# Supplementary Note: Sequential redesign of a minibinder against a putative gamma-glutamylcyclotransferase

The target was a putative gamma-glutamylcyclotransferase from an unclassified member of the Euryarchaeota; the sequence used may be a single domain of it. Enzymes of this family release 5-oxoproline from gamma-glutamyl compounds. The binder was a 90-residue helical minibinder.

Target sequence: MVDDVFAYGEFTKEPVLRRLLGRVPKRIPAKLRGYRRFLDDLLGHYNLVHDDNGLVEGELLLDISDDDLLAMDRFETEKYRRRVVSVETAAGASEAWCYFGKA

Starting binder sequence: STEEEMAEVRRDIARELRRIAVLLEEAARRGLLSRETYRKIAEMIREASRKLRSEGGYDDDDDEMVDILMEAKFVHGRLQRLKERSEAEQ

Predicted structure:
């Protein structure tokens, strides 16, 4: 069961988290290897593209409930889908949900 | 954090509104929208733009700005889907 979310865009912002989740979850620095972040003109928001040499710096949001995930899914709309990825933290590798914009 | 992050939210709203405006006019030109739908979206753009021009945001207004961003993202997606479906049918 994956209880964490890797944030690289809107979910790094406390006002967004507070409005969506009713709190700012505990979060720690994290990195996602194999991708590059870019501002997607079609979405108007950040997206990720595969890049074997890429590294995305972001945050691991901890203890995200199923209800939290539903709220985050609604915020991202159908233009994003989430997948499980492995991210690097100071404590080692950890699995997390990550939102990817659809082409 | 707080003020800088809200400045980013406001910029995201502005970016969404610009894209919505472009898609709205394109859909209208192609006859893809009723007049009622056009007017509702145009009014949303005007109202959101007015709120963005307000100086000195309040902490209580942060929730309102996030709600505006969410609505803008929804309308943007709706118009984009309409455009894509129209193109697929040609």

The site on the target combined a helical patch (Glu10 to Leu20), a loop and strand stretch (Leu39 to His45) and a segment around Phe75 (Arg74 to Tyr80). It was mixed in character: Pro15, Val16 and Phe75 offered greasy surface, while Lys13, Arg19, Glu76 and Glu78 carried charge. The binder addressed it with its first and third helices.

Structures and outcomes alike were computed, not measured, so every effect described here is a plausible but untested prediction. Each trial altered the running best, and its swaps were carried forward only if the result was superior.

## 1. p.Asp12Met + p.Leu69Pro

This trial changed one residue on each binding helix. It was far inferior by the score, and the running best stood. Binder Asp12 had paired with target Lys13 and packed on target His45, while binder Leu69 had packed on target Phe75. The variant's pose was too uncertain to read new contacts. Proline commonly disrupts helices, which may have contributed.

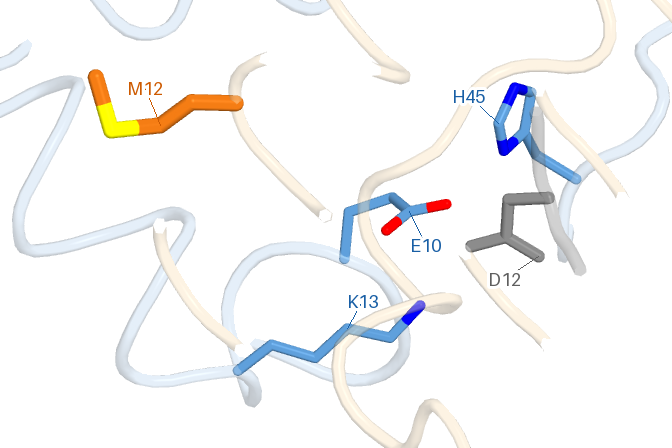
Binder p.Asp12Met, with the old side chain in gray, the new one in orange and target Glu10, Lys13 and His45 in blue; the variant is laid onto the earlier design's pose. The close-ups each come from a single predicted structure, whose polar contacts are dashed; some don't hold up in repeat predictions, and the text doesn't count them.

## 2. p.Glu8Leu + p.Glu84Trp

The second trial paired a swap on helix 1 with one near the end of helix 3. By the score it was much inferior, so neither was kept. Binder Glu8 had packed on target Lys13 and formed a salt bridge with it; Leu8 kept only the packing. Position 84 had no steady target contact before or after. Loss of the negative charge opposite Lys13 is a likely contributor, though binder His76 also lost its packing on target Leu43.

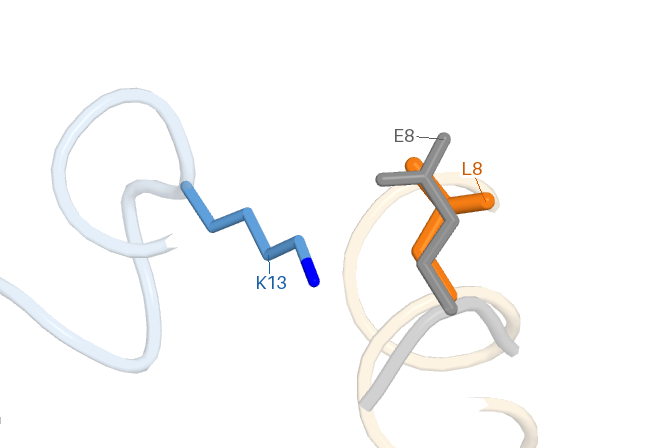
Binder p.Glu8Leu beside target Lys13.

## 3. p.Glu5Trp + p.Leu69Lys

Here an acid became aromatic and a leucine became basic. The result was far inferior by the score, leaving the running best unchanged. Binder Glu5 had packed on target Lys13 and Pro15 and hydrogen-bonded to the backbone of target Glu14; binder Leu69 had packed on target Phe75. The model gave no dependable placement for the variant. A charged lysine probably suited the Phe75 contact less well than leucine.

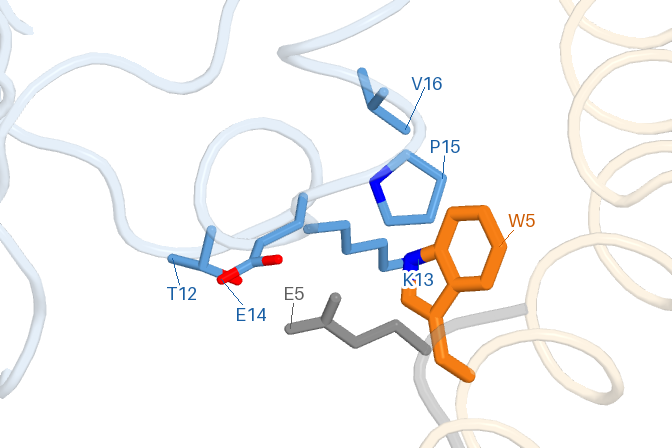
Binder p.Glu5Trp with target Thr12, Lys13, Glu14, Pro15 and Val16.

## 4. p.Glu16Asp + p.Lys73Glu

This trial shortened one acid and reversed the charge at position 73. It proved far inferior by the score and was dropped. Binder Glu16 had hydrogen-bonded to target His45, and binder Lys73 had packed on His45 and Phe75 while pairing with target Glu76. The new arrangement could not be modelled with confidence. Glu73 would be expected to repel Glu76 where lysine had attracted it.

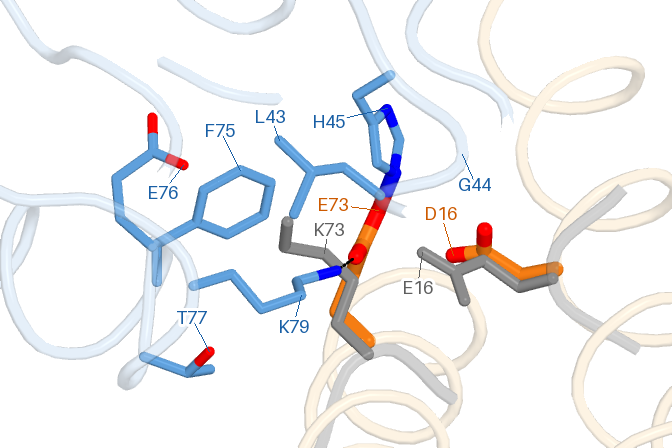
Binder p.Lys73Glu and p.Glu16Asp with target Leu43, Gly44, His45, Phe75, Glu76, Thr77 and Lys79.

## 5. p.Glu8Lys + p.Glu16Ile

Both swaps removed acids from helix 1. The variant was far inferior by the score, and neither change survived. In the running best, Glu8 paired with target Lys13 and Glu16 hydrogen-bonded to target His45. No trustworthy new contacts were available. Lysine at position 8 would place like charge near Lys13, a plausible reason for the loss.

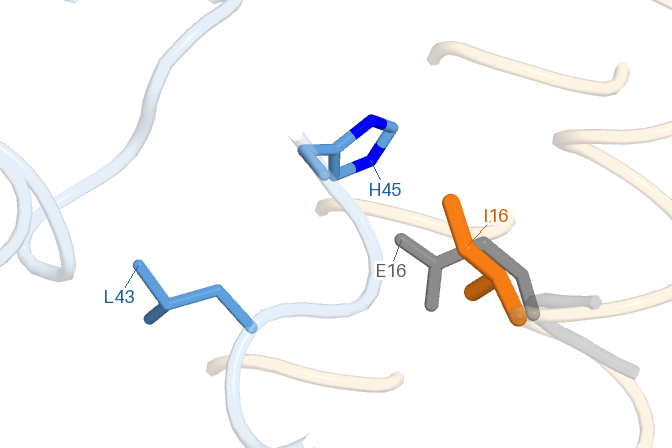
Binder p.Glu16Ile with target Leu43 and His45.

## 6. p.Arg19Lys + p.His76Leu

One basic residue replaced another, and a histidine became leucine. This was inferior by the score, though less severely than the previous trials, and the running best remained. Lys19 gained a hydrogen bond to the backbone of target Asp41, where Arg19 had made only slight contact. Binder His76, however, had hydrogen-bonded to the backbone of target Leu42 and packed on Leu43; Leu76 merely grazed target Lys79. Leucine's inability to replace that side-chain hydrogen bond may explain part of the drop.

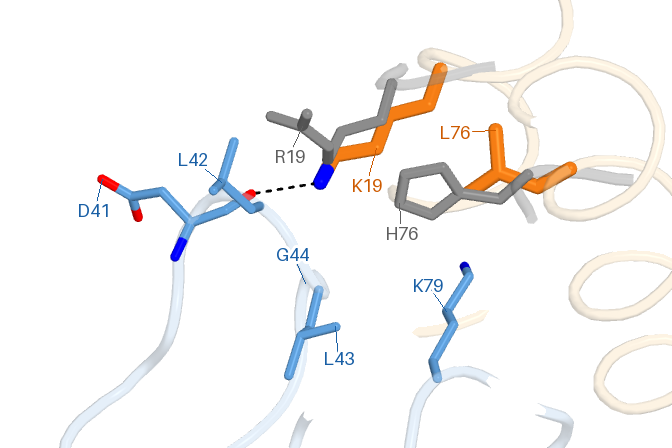
Binder p.Arg19Lys and p.His76Leu with target Asp41, Leu42, Leu43, Gly44 and Lys79.

## 7. p.Glu16Val + p.Lys73Met

Two charged side chains became hydrophobic. By the score the variant was level with the running best, so it was not carried forward. Val16 still packed on target His45 but lost the hydrogen bond, and Met73 still packed on His45 and Phe75 but lost the salt bridge with target Glu76. Retained hydrophobic contact may have offset the missing polar ones.

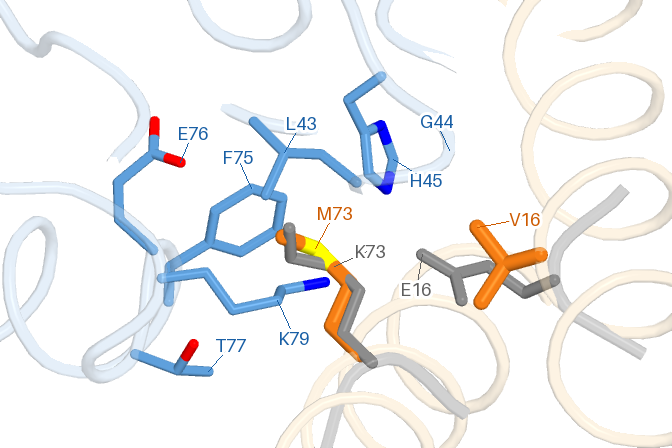
Binder p.Lys73Met and p.Glu16Val with target Leu43, Gly44, His45, Phe75, Glu76, Thr77 and Lys79.

## 8. p.Glu5Asp + p.Met6Phe + p.Leu69Ala

Three swaps were made together. The combination was far inferior by the score and was set aside. Asp5 preserved the packing on target Lys13 and Pro15 and the hydrogen bond to the backbone of Glu14, and Phe6 still packed on Pro15. Ala69, by contrast, lost steady contact with target Phe75, and the unchanged binder Asp12 lost its salt bridge with Lys13. Alanine's small side chain probably left Phe75 poorly covered.

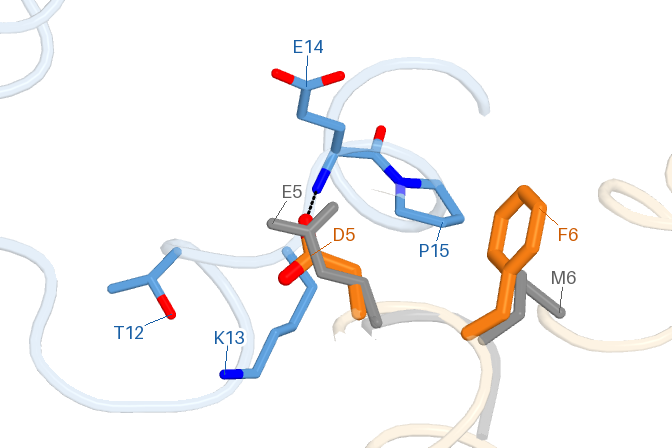
Binder p.Glu5Asp and p.Met6Phe with target Thr12, Lys13, Glu14 and Pro15.

## 9. p.Arg15Lys + p.Glu84Asp

Both swaps conserved charge. The outcome was nonetheless inferior by the score, and the original residues were retained. Binder Arg15 had packed on target Leu39 and hydrogen-bonded to the backbone of target Gly44; Lys15 only brushed those residues. Position 84 again lacked steady contact in either form. Lysine has fewer hydrogen-bonding groups than arginine, which may matter here, although binder Lys73 and His76 also lost contacts.

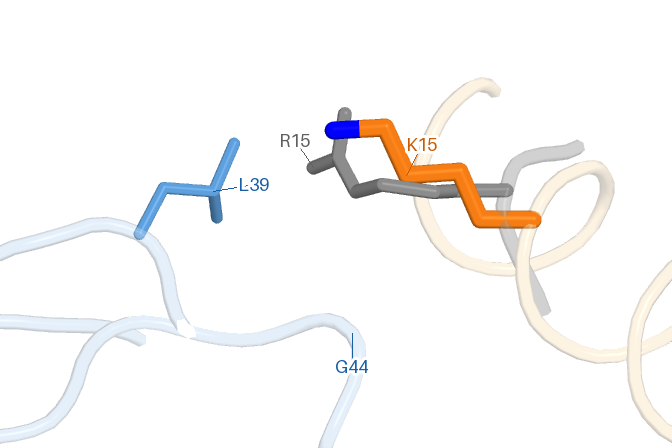
Binder p.Arg15Lys with target Leu39 and Gly44.

## 10. p.Glu16Leu + p.Phe74Gln

This trial placed a hydrophobic residue on helix 1 and a polar one on helix 3. It was superior by the score, and both swaps entered the running best. Leu16 exchanged the His45 contacts of Glu16 for packing on target Gly44. Gln74 came into slight contact with target Arg74 and Thr77, where Phe74 had made no steady contact. The modest new contacts do not fully explain the gain, and the two swaps were not separated.

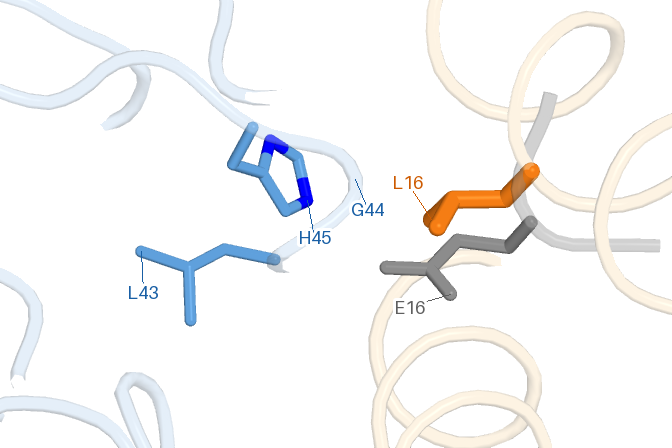
Binder p.Glu16Leu with target Leu43, Gly44 and His45.

## 11. p.Asp12Asn + p.Val66Leu + p.His76Thr

Three contacting positions changed at once. The variant was far inferior by the score, so the running best held. Asn12 hydrogen-bonded to target Glu10 but gave up the salt bridge with Lys13. Leu66 kept Val66's packing on target Pro15, Val16 and Arg19, while Thr76 lost the packing on Leu43. Neutral asparagine cannot replace aspartate's charge pairing, one likely factor among several.

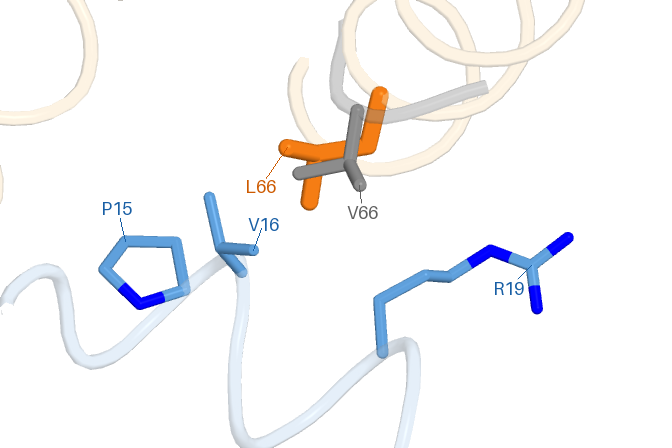
Binder p.Val66Leu with target Pro15, Val16 and Arg19.

## 12. p.Glu8Phe + p.Lys73Gln

Each swap replaced a charged side chain with an uncharged one. It was far inferior by the score and was not adopted. Phe8 still packed on target Lys13. Gln73 packed on His45 and Phe75 and gained hydrogen bonds to His45 and to the backbone of Phe75, but lost the salt bridge with Glu76. The missing charges probably cost more than the added hydrogen bonds returned.

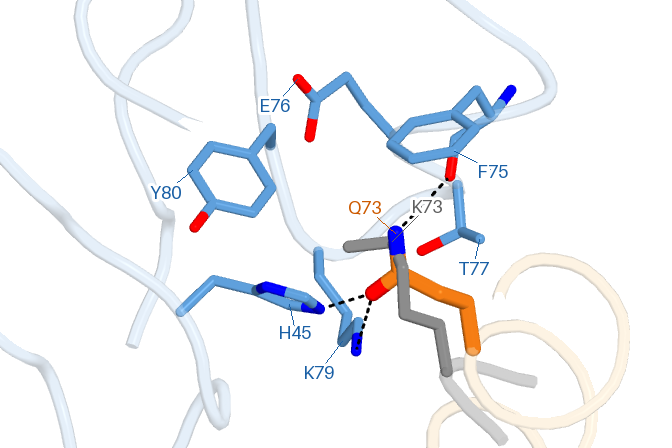
Binder p.Lys73Gln with target His45, Phe75, Glu76, Thr77, Lys79 and Tyr80.

## 13. p.Leu69Val + p.Gln80Lys

A small trim at position 69 accompanied a new positive charge at position 80. By the score this was far inferior, and both swaps were discarded. Binder Leu69 had packed on target Glu10 and Phe75, whereas Gln80 had only slight contact with target Leu42. The variant's placement was unreliable. Valine is shorter than leucine and may have filled the Phe75 contact less completely.

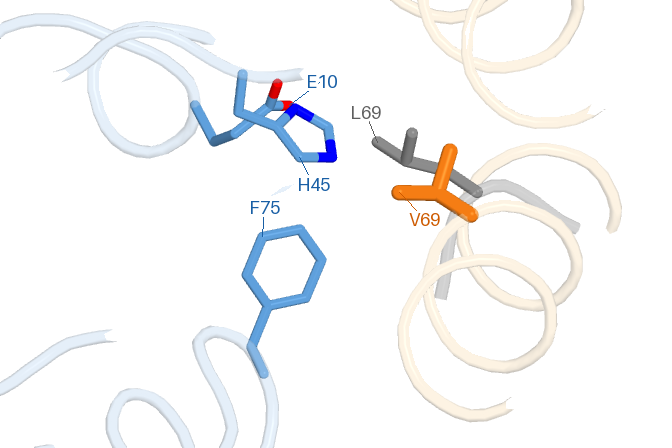
Binder p.Leu69Val with target Glu10, His45 and Phe75.

## 14. p.Thr2Glu + p.His76Gln

An acid was introduced near the start of helix 1, alongside a polar exchange on helix 3. The score showed no real difference, so the running best was kept. Glu2 paired with target Arg18 but sat near the like charge of target Glu14. Gln76 packed on Leu43 and hydrogen-bonded to the backbone of Leu42. Attraction and repulsion around Glu2 may have roughly cancelled.

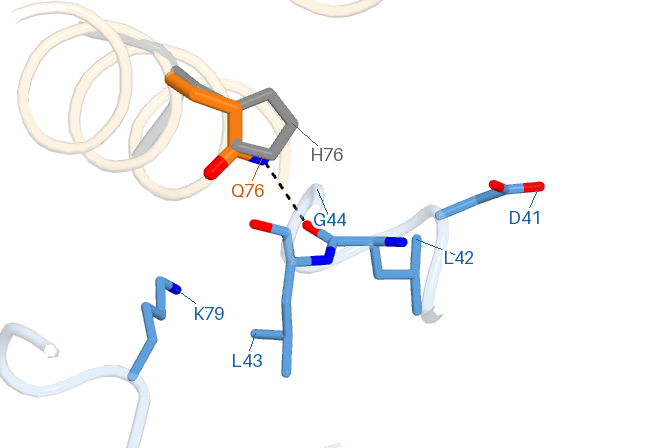
Binder p.His76Gln with target Asp41, Leu42, Leu43, Gly44 and Lys79.

## 15. p.Lys73Arg + p.Gly77Ala

Both swaps lay on helix 3. The variant was superior by the score, and the pair was carried forward. Arg73 kept the packing on target His45 and Phe75 and the salt bridge with Glu76, then added hydrogen bonds to His45 and to the backbone of Phe75. Ala77 packed on target Thr77. Arginine's greater hydrogen-bonding capacity plausibly helped, but Ala77's share is unknown.

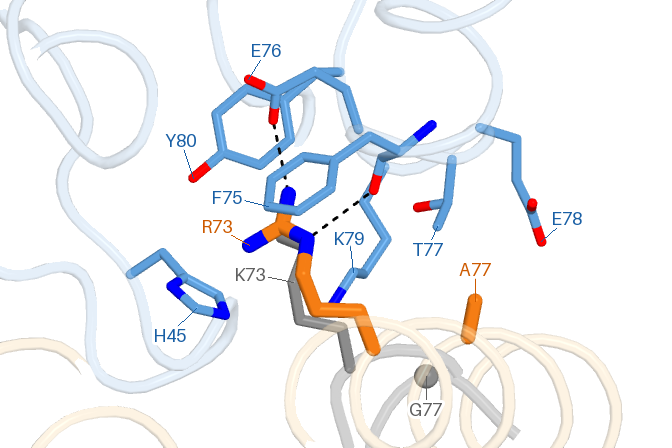
Binder p.Lys73Arg and p.Gly77Ala with target His45, Phe75, Glu76, Thr77, Glu78, Lys79 and Tyr80.

## 16. p.Val9Asp + p.Leu69Phe + p.Arg81Asn

These swaps spanned both binding helices. Together they were far inferior by the score, and none was retained. Val9 had lightly touched target Lys13 and Val16, Leu69 had packed on target Phe75, and binder Arg81 had paired with target Glu78. The new pose was not dependable. Uncharged Asn81 could not maintain that salt bridge, a possible part of the loss.

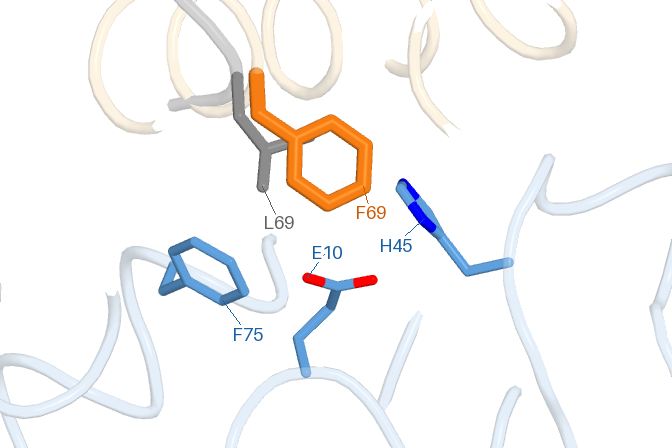
Binder p.Leu69Phe with target Glu10, His45 and Phe75.

## 17. p.Glu8Asp + p.Met70Gln

One acid was shortened and a methionine became polar. The result was far inferior by the score, with no change to the running best. Asp8 still packed on target Lys13 but lost the salt bridge, and Gln70 still packed on Phe75. Aspartate's shorter side chain may have weakened the charge pairing; the contribution of Gln70 cannot be isolated.

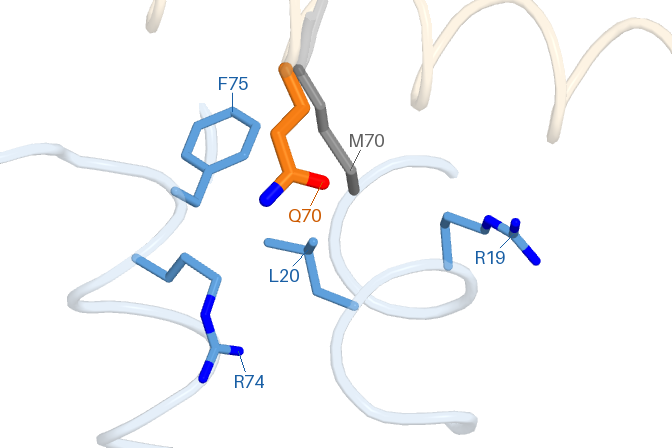
Binder p.Met70Gln with target Arg19, Leu20, Arg74 and Phe75.

## 18. p.Arg19Lys + p.Val66Gln

The lysine swap at position 19 returned, now with a polar residue at position 66. The variant was far inferior by the score and was rejected. Val66 had packed on target Pro15, Val16 and Arg19, while binder Arg19 had only lightly touched Asp41. New contacts could not be assigned confidently. Polar glutamine probably fitted the Pro15 and Val16 surface less well than valine.

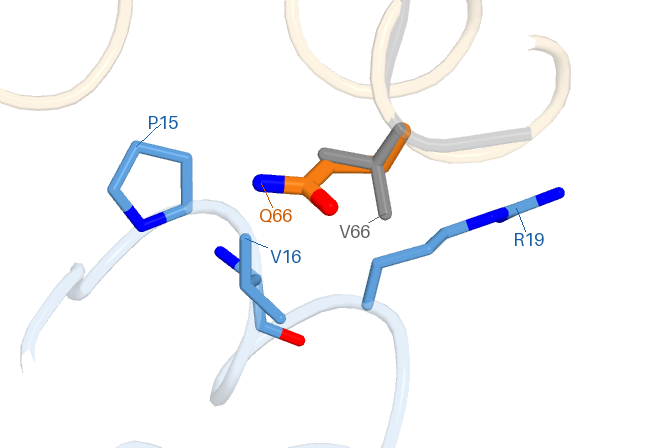
Binder p.Val66Gln with target Pro15, Val16 and Arg19; the variant is laid onto the earlier design's pose.

## 19. p.Thr2Val + p.Arg19Lys + p.Gln80Leu

Position 19 was tested again, with hydrophobic swaps at positions 2 and 80. This combination was superior by the score and became the running best. Lys19 formed a salt bridge with target Asp41, hydrogen-bonded to its backbone and packed on Asp41 and Gly44. Leu80 packed on target Leu42 and Lys79, while Val2 made the same slight contacts as Thr2. Closer charge pairing at Asp41 may have helped, but the swaps were not tested apart.

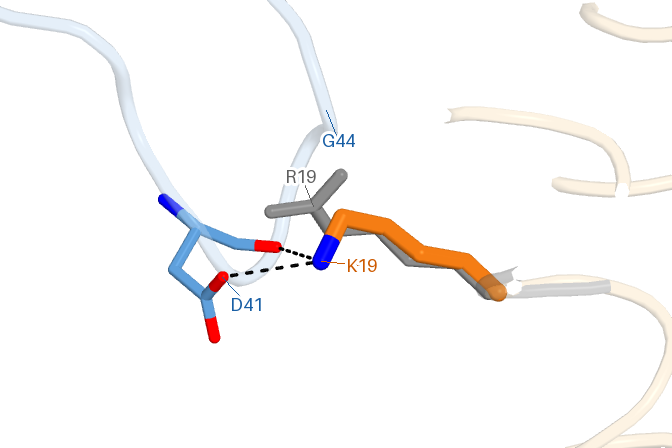
Binder p.Arg19Lys with target Asp41 and Gly44.

## Final design and what this target wants

The product of trial 19 was the best design overall, far superior to the start by the score. It carried p.Thr2Val, p.Glu16Leu, p.Arg19Lys, p.Lys73Arg, p.Phe74Gln, p.Gly77Ala and p.Gln80Leu.

Final binder sequence: SVEEEMAEVRRDIARLLRKIAVLLEEAARRGLLSRETYRKIAEMIREASRKLRSEGGYDDDDDEMVDILMEARQVHARLLRLKERSEAEQ

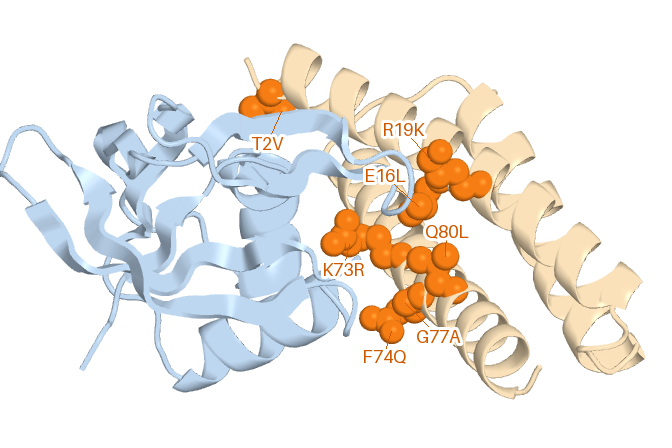
The whole final complex, with the target in pale blue, the binder in pale orange and the side chains that differ from the start as orange spheres.

The predictions favored acids on helix 1 facing target Lys13. Every replacement of Glu8, even by aspartate, came in a far inferior variant, as did both replacements of Asp12. Glu5 also seems worth keeping, although its swaps always coincided with changes at Leu69. Because most swaps were tested in company, these remain leanings rather than isolated effects.

On helix 3, Leu69 was the natural partner for target Phe75: proline, lysine, alanine, valine and phenylalanine all appeared in far inferior variants. Val66 beside Pro15 and Val16 is best left alone, since neither leucine nor glutamine appeared in a successful trial. At position 73, a long basic side chain that reaches His45, Phe75 and Glu76 was favored, arginine especially. Methionine was tolerated in one pairing, whereas glutamate is best avoided.

Position 16 accepted aliphatic residues in some settings: leucine accompanied a gain and valine a neutral result, but isoleucine appeared in a failed pair. Arg15 should probably stay arginine. Lys19 can engage Asp41, yet its benefit depended on its companions or was masked by them. At position 76, a side chain able to hydrogen-bond to the Leu42 backbone and pack on Leu43, such as histidine or glutamine, looked safer than leucine or threonine. Leucine at position 80 was promising beside Leu42.

Overall, the predictions favor a binder that matches charge at Lys13, Asp41 and Glu76, covers Phe75 with leucine, and avoids stripping charge from established salt bridges.